Changing a minibinder against a bacterial HAD hydrolase family protein

The surface covered by the starting binder was a patch of helices and adjoining loops on a bacterial HAD hydrolase family protein. It offered small hydrophobic side chains, a few polar and acidic ones, and backbone groups available for hydrogen bonding. The binder, a miniprotein of 88 residues, met it with its third and fourth helices.

Target sequence: MIRVLALDVDGVLTNGEVVLDEAGRESKALFFRDIDAIFAARRKGLDVVLVTGEETPIVDAIARKLEIEHVYAGHRDKAAAVHGVSTALDVPLAQICYVGDAARDAPALELVGLGLAPADAAEEAKAAADRVLERCGGRGCVEEALRIIFAGK

Starting binder sequence: MSEEERKLERLERALEATDFVALESAEEAIAEFERLLREVGIDIELSESDVAQIALAYEFAKEGPGGEAGQENIVHLQMKIARRKLRQ

Folding the sequences together gives this model.
């Protein structure tokens, strides 16, 4: 039974793109069906956390919009970050689902009880994941992941 | 059930019976895993990446408040490595 969903931000919650204006300000888009699915999942008692290599105001804004308390920002070593999630929440790795799209996510995807890669993930992530999702990053992959988690309950 | 599946079940029971957190080092945890693999007749070679991952799990288990989830995590990782190696 999965108790924690750990999400990479770029390429999972987003489509992996950033929009820059002339001043260098960055914007990212979130998909409302994924947002709604996250809120519904938390009402059912699932913990949702963010794991990201970025330590930026956009990550802070995303966490606030999603009302996520546990953010593991600035972690390029995703396996270490997921170990940190396990320790901090006192949840065994076997009960953690991780969604990641990049080659650097492969060790975390192999480590957790349920590793999931979006349809448009890097080949290394797909190879490491337990399942490759039908939906893409920023386009419903998180909603799909949540359906898989709750179908196992 | 295949002979391979029976060996994996014996490995898992042996790993669960071993208190990895009580060992004095990550090197000992890795050596004990290798010994148990030989004992149950599973012939796999641990890569440098496999060794590094087990060492990391051991270090996190030592730092944890009670070590209970940490012990479970070490066994979980060891079994994932064994299953993956046998599929290759």
């Amino acid at each position: 039974m999965i108790r924690v969903l750990a999400l990479d931000v770029d390429g999972v919650l987003t489509n992996g793109e950033v929009v820059l204006d002339e001043a260098g300000r960055e914007s990212k888009a979130l998909f409302f069906r994924d947002i709604d699915a996250i809120f519904a999942a938390r009402r059912k008692g699932l913990d949702v956390v963010l794991v990201t290599g970025e330590e930026t105001p956009i990550v802070d804004a995303i966490a606030r919009k999603l009302e996520i308390e546990h953010v593991y920002a600035g972690h390029r070593d995703k396996a270490a970050a997921v170990h940190g999630v396990s320790t901090a929440l006192d949840v065994p790795l076997a009960q953690i689902c991780y969604v990641g799209d990049a080659a650097r996510d492969a060790p975390a995807l192999e480590l957790v009880g349920l590793g999931l890669a979006p349809a448009d993930a890097a080949e290394e992530a797909k190879a490491a994941a337990d399942r490759v999702l039908e939906r893409c990053g920023g386009r419903g992959c998180v909603e799909e992941a949540l359906r898989i988690i709750f179908a196992g309950k | 059930m295949s002979e391979e599946e029976r060996k994996l079940e014996r490995l898992e029971r042996a790993l669960e019976a071993t208190d990895f957190v009580a060992l004095e080092s990550a090197e000992e945890a890795i050596a004990e895993f290798e010994r148990l693999l030989r004992e149950v007749g599973i012939d796999i070679e641990l890569s440098e990446s496999d060794v590094a991952q087990i060492a990391l799990a051991y270090e996190f288990a030592k730092e944890g408040p009670g070590g209970e989830a940490g012990q479970e995590n070490i066994v979980h990782l060891q079994m994932k490595i064994a299953r993956r190696k046998l599929r290759q």

On the binder's third helix, Leu56 and Phe60 rested against the target helix bearing Ala79, Ala80 and His83. From the fourth helix, Asn73 and His76 met the target loop around Leu93, and Lys80 formed a salt bridge with target Asp130.

All structures here were computed, so every effect on binding is a prediction and not a measurement. Each round altered the best design so far, called the incumbent, and was compared with it.

The first round made E72K+R84K, and the modelled interface improved. Binder position 72 lay against target Pro92 as either glutamate or lysine, and position 84 still only grazed target Glu110. Elsewhere, binder Ala69 gained packing on target Asp90 and Val91 and a backbone hydrogen bond to Asp90, while Leu56, His76 and Leu77 each lost some packing. Neither change could be credited alone, and both entered the new incumbent.

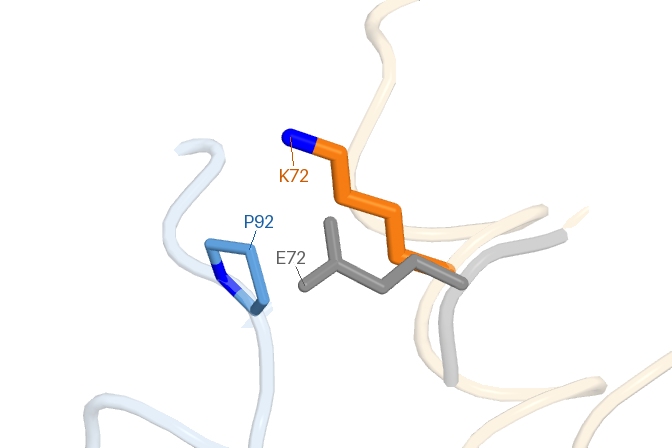
E72K beside target Pro92, with the old side chain gray, the new one orange and target residues blue. Each close-up shows one of several predicted models, with close polar atoms joined by dashes; the discussion ignores those that don't recur across predictions.

With G67R+N73V, the design was far less likely to bind, by the model, and no reliable pose emerged. Binder Gly67 had only brushed target Asp90, but Asn73 had hydrogen-bonded to Ser86 and the Leu93 backbone while packing on Leu93. A valine side chain cannot form such bonds, which was a plausible cause, although the bulky arginine may also have interfered. The pair was discarded.

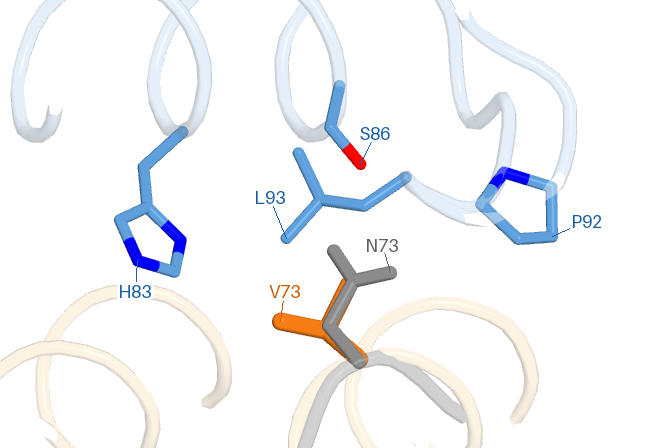
N73V laid onto the earlier design's pose, near target His83, Ser86, Pro92 and Leu93.

The predicted effect of A57G+K72L was negative. Binder Leu72 lay on target Pro92 as lysine had, and position 57 remained at the fringe of target His83. Binder Ala69 lost its bond to target Asp90, though other contacts appeared. Glycine tends to loosen a helix, which may have mattered more than any direct contact. The incumbent stayed.

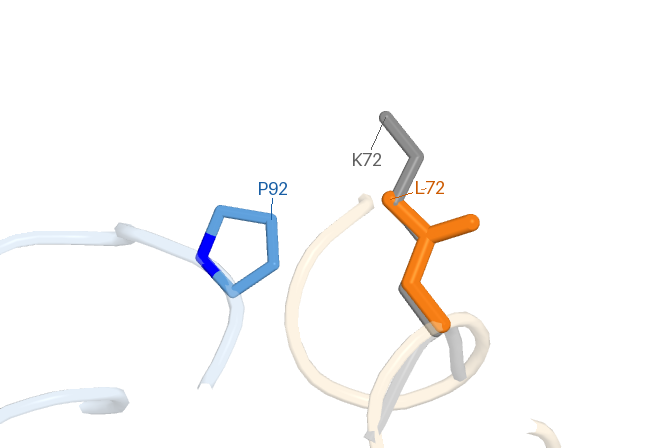
K72L, from the A57G+K72L variant, beside target Pro92.

Next came N73G+K84R, under which the modelled interface deteriorated sharply, leaving no dependable pose. Position 84, which had scarcely reached target Glu110, merely returned to its starting arginine. Suspicion therefore fell on Gly73, which had no side chain to replace the asparagine's contacts with target Ser86 and Leu93. Neither change was kept.

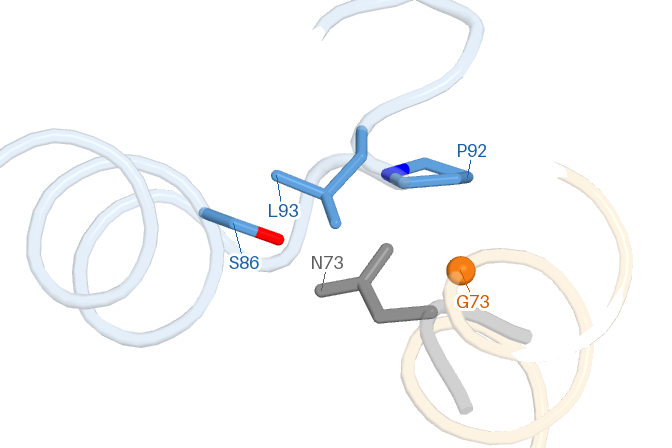
N73G near target Ser86, Pro92 and Leu93.

K72L on its own had a neutral predicted effect and was not adopted. Leucine and the hydrocarbon stem of lysine both packed on target Pro92, so a positive charge seemed unnecessary there. This also pointed to A57G as the likelier liability in the earlier pair.

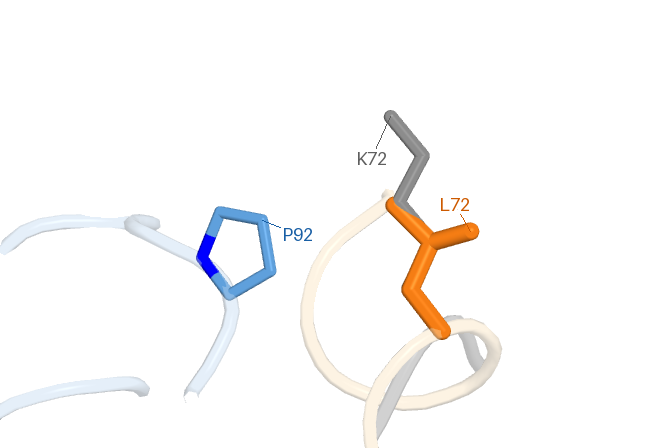
K72L alone, beside target Pro92.

P65T left the design about as likely to bind, by the model. Pro65, in a binder loop, had made only glancing contact with target Thr87, and threonine made no lasting contact at all. Little appeared to depend on this side chain, and proline remained.

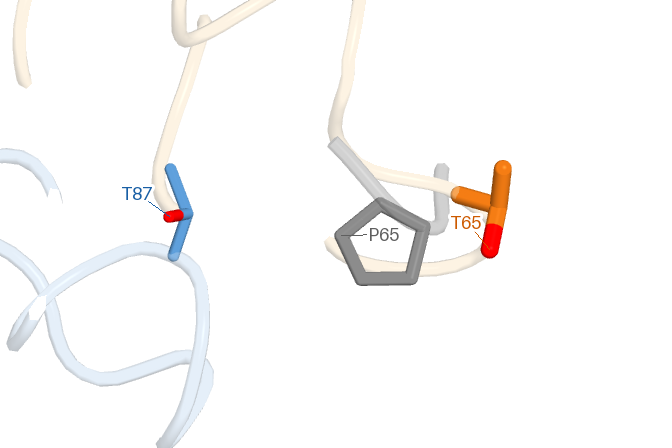
P65T near target Thr87.

The following round introduced S49M+Q53N, and its predicted effect was positive. Neither position on the binder's third helix had previously held a steady contact. Now Met49 packed on target Ala106, Pro107 and Glu110, while Asn53 packed on Pro107 and Leu111 and hydrogen-bonded to Glu110 and the Pro107 backbone. A flexible hydrophobic chain and a short amide plausibly suited this mixed surface, though their shares could not be separated.

The pose also shifted. Binder Ala69 left target Asp90 and Val91, Leu56 and His76 recovered packing on target Ala79 and Leu93 respectively, and binder Asp50 came close to the like-charged Glu110. This design became the incumbent.

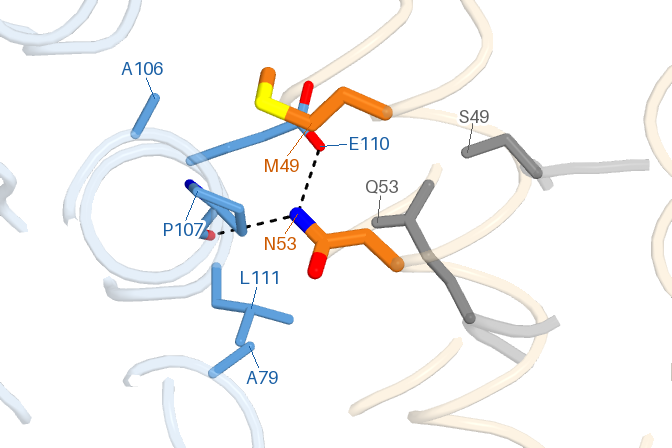
S49M+Q53N among target Ala79, Ala106, Pro107, Glu110 and Leu111.

K80M+K84M made the design much less likely to bind, by the model. In the incumbent, binder Lys80 hydrogen-bonded to the backbone of target Leu109, Glu110 and Val112 and paired with Asp130, while Lys84 bonded to the backbone of Ala127, Ala128 and Ala129. Met80 only packed on target Leu111, Met84 had no stable partner, and the pose moved, pulling Met49 off its patch. Backbone carbonyls at helix ends welcome an ammonium group, which methionine lacks, and that probably explained the loss. Both lysines were retained.

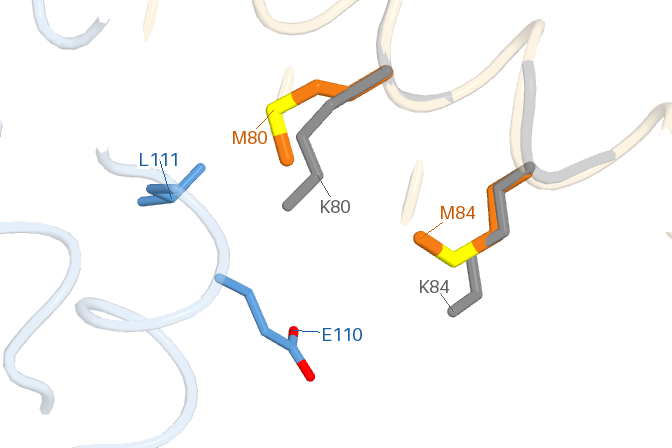
K80M+K84M near target Glu110 and Leu111, with the old binder laid onto the new pose.

For F60N+H76M, the predicted effect was strongly negative. Binder Phe60 had covered target Ala80 and His83, whereas asparagine touched His83 and Leu93. Binder His76 had packed on target Leu93 and Ala94 and bonded to the backbone of Leu111 and Val112, whereas methionine only packed on Ala94 and Gly113. Lys84 lost backbone bonds as well. Removing either the aromatic cover or the histidine's polar ring could have been responsible, and the pair was dropped.

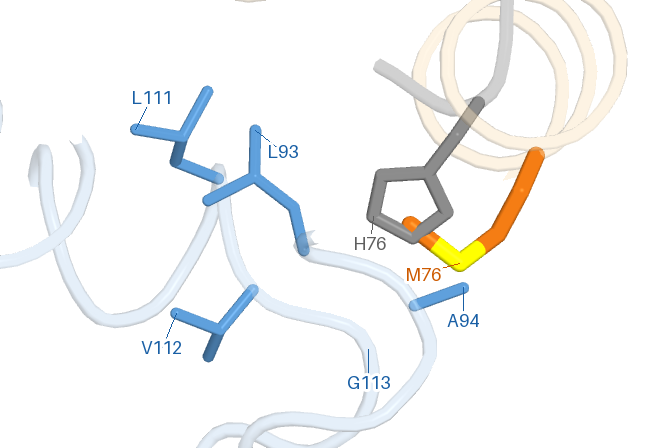
H76M among target Leu93, Ala94, Leu111, Val112 and Gly113.

After the single change I81V, the modelled interface deteriorated markedly. Binder Ile81 had packed on target Glu110, but valine, one carbon shorter, made no steady contact. Binder Leu77 also lost Glu110, and Lys84 lost its hold on target Ala128 and Ala129. Isoleucine, which was kept, seemed to help seat this whole stretch of helix.

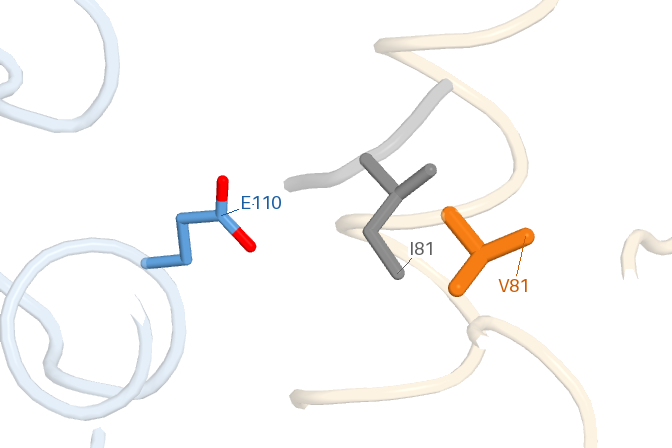
I81V beside target Glu110.

M49Q+I81L likewise had a large negative predicted effect and was rejected. The more polar Gln49 barely reached target Pro107, giving up methionine's wider packing, and binder Asn53 lost Pro107 too. Leu81 failed to hold target Glu110, as did Leu77. Since leucine is as large as isoleucine, shape apparently mattered at position 81, though the damage could not be divided between the changes.

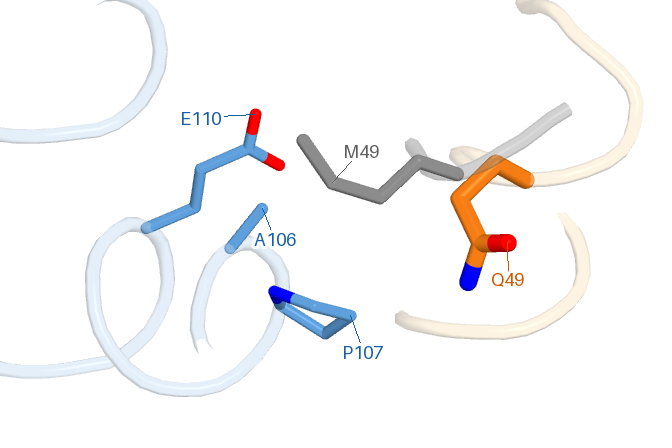
M49Q near target Ala106, Pro107 and Glu110.

With D50S, the design was more likely to bind, by the model. Binder Asp50 had placed a negative charge near target Glu110, and serine instead donated a hydrogen bond to that residue. With no other contact changing, the gain most likely came from exchanging repulsion for attraction. Ser50 joined the incumbent.

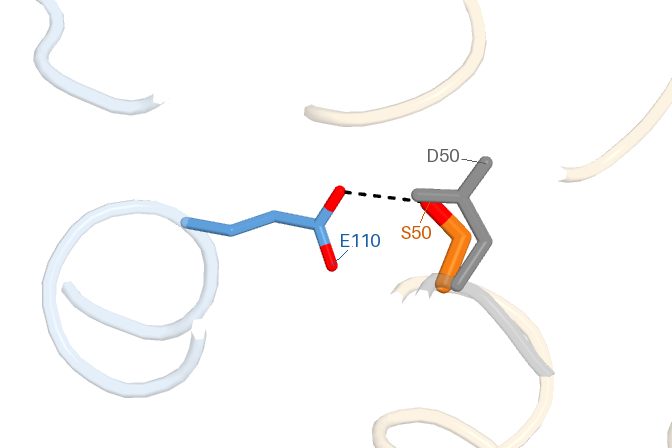
D50S beside target Glu110.

G64Q left the modelled interface essentially level. Glutamine reached from a binder loop to hydrogen-bond with target Thr87, where glycine had had no regular partner. A bond at an exposed edge may gain little over bonding to water, and the change was not carried forward.

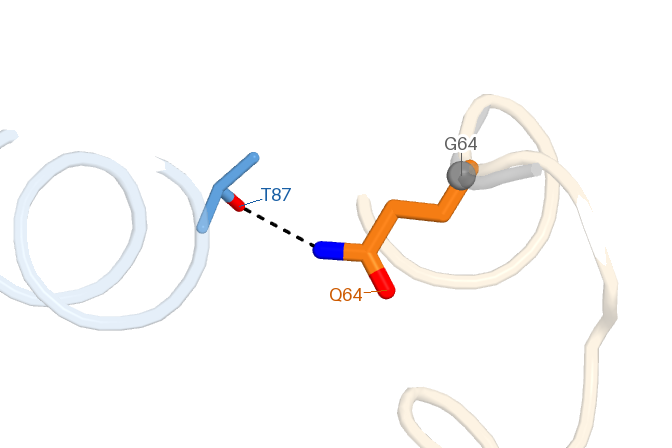
G64Q beside target Thr87.

The predicted effect of F33T+F60Y was negligible, so the incumbent stood. Position 33, on the binder's second helix, had no steady target contact with either residue. Tyr60 kept phenylalanine's packing on target His83 but not on Ala80, suggesting that either aromatic ring could serve.

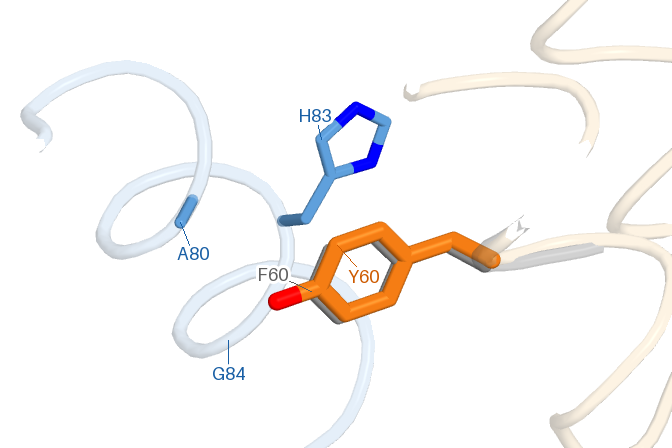
F60Y near target Ala80, His83 and Gly84.

A57T made the design neither more nor less likely to bind, by the model. Threonine packed on and hydrogen-bonded to target His83, which alanine had only skimmed. Binder Asn53 gained packing on target Leu111, while Leu56 lost Ala80. These gains and losses may have cancelled, and alanine stayed.

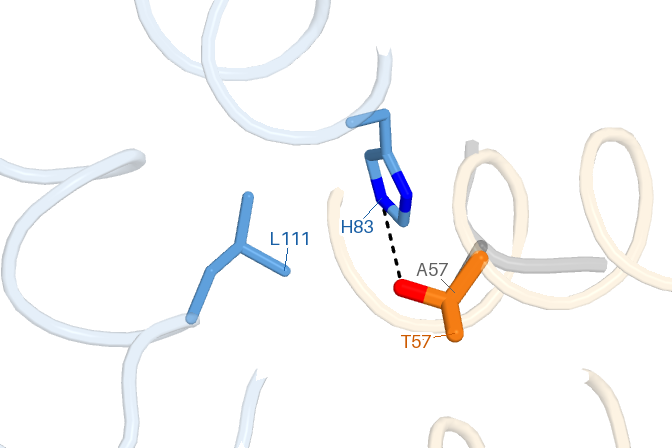
A57T near target His83 and Leu111.

Under F60Y+N73Q, the modelled interface deteriorated severely. Tyr60 again held only target His83. Gln73 preserved asparagine's packing and backbone bond at target Leu93 and added packing on Pro92, but binder His76 lost Leu93 and Leu56 lost Ala80. Because tyrosine had been tolerated before, glutamine was the likelier cause, perhaps because its extra length disturbed the fit. The variant was set aside.

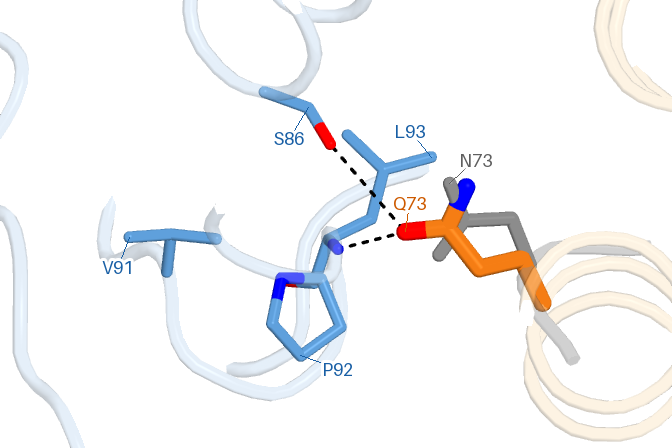
N73Q among target Ser86, Val91, Pro92 and Leu93.

The best design overall therefore carried S49M+D50S+Q53N+E72K+R84K. It was far more likely to bind than the starting design, by the model, and its interface was predicted with confidence.

Final binder sequence: MSEEERKLERLERALEATDFVALESAEEAIAEFERLLREVGIDIELSEMSVANIALAYEFAKEGPGGEAGQKNIVHLQMKIARKKLRQ

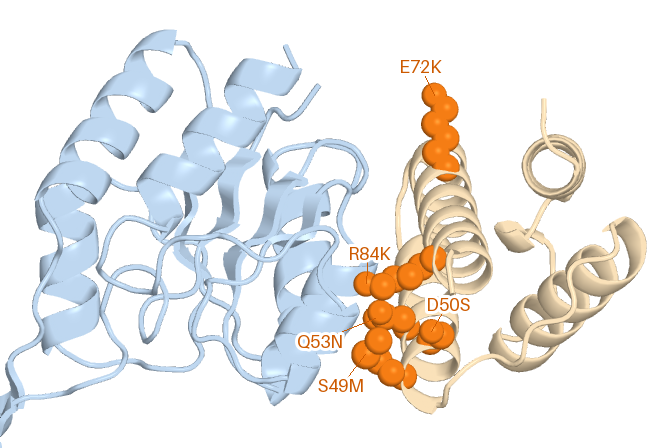
The whole final complex, with the target pale blue, the binder pale orange and side chains that differ from the start shown as orange spheres.

On the binder's third helix, the predictions favored hydrophobic Met49 over target Ala106 and Pro107, with the small neutral hydrogen-bond donors Ser50 and Asn53 facing Glu110. Further along, Leu56 and an aromatic ring at position 60 covered the target helix bearing His83.

On the fourth helix, they favored short, polar Asn73 at target Leu93, and His76 bonding to the backbone of Leu111 and Val112. Leu77 and Ile81 supplied packing around target Glu110. Lys80 and Lys84 offered positive groups to the target's backbone, with Lys80 also pairing with Asp130.

The predictions argued against an acid near target Glu110 and against even conservative substitutes for Ile81. Less directly, since these came in pairs, they disfavored replacing Asn73, placing glycine at position 57, or exchanging Lys80, Lys84 and His76 for methionine. Added hydrogen bonds from positions 57 and 64 brought no predicted benefit, so the model favored a close fit around Glu110 and the neighboring backbone over simply adding contacts.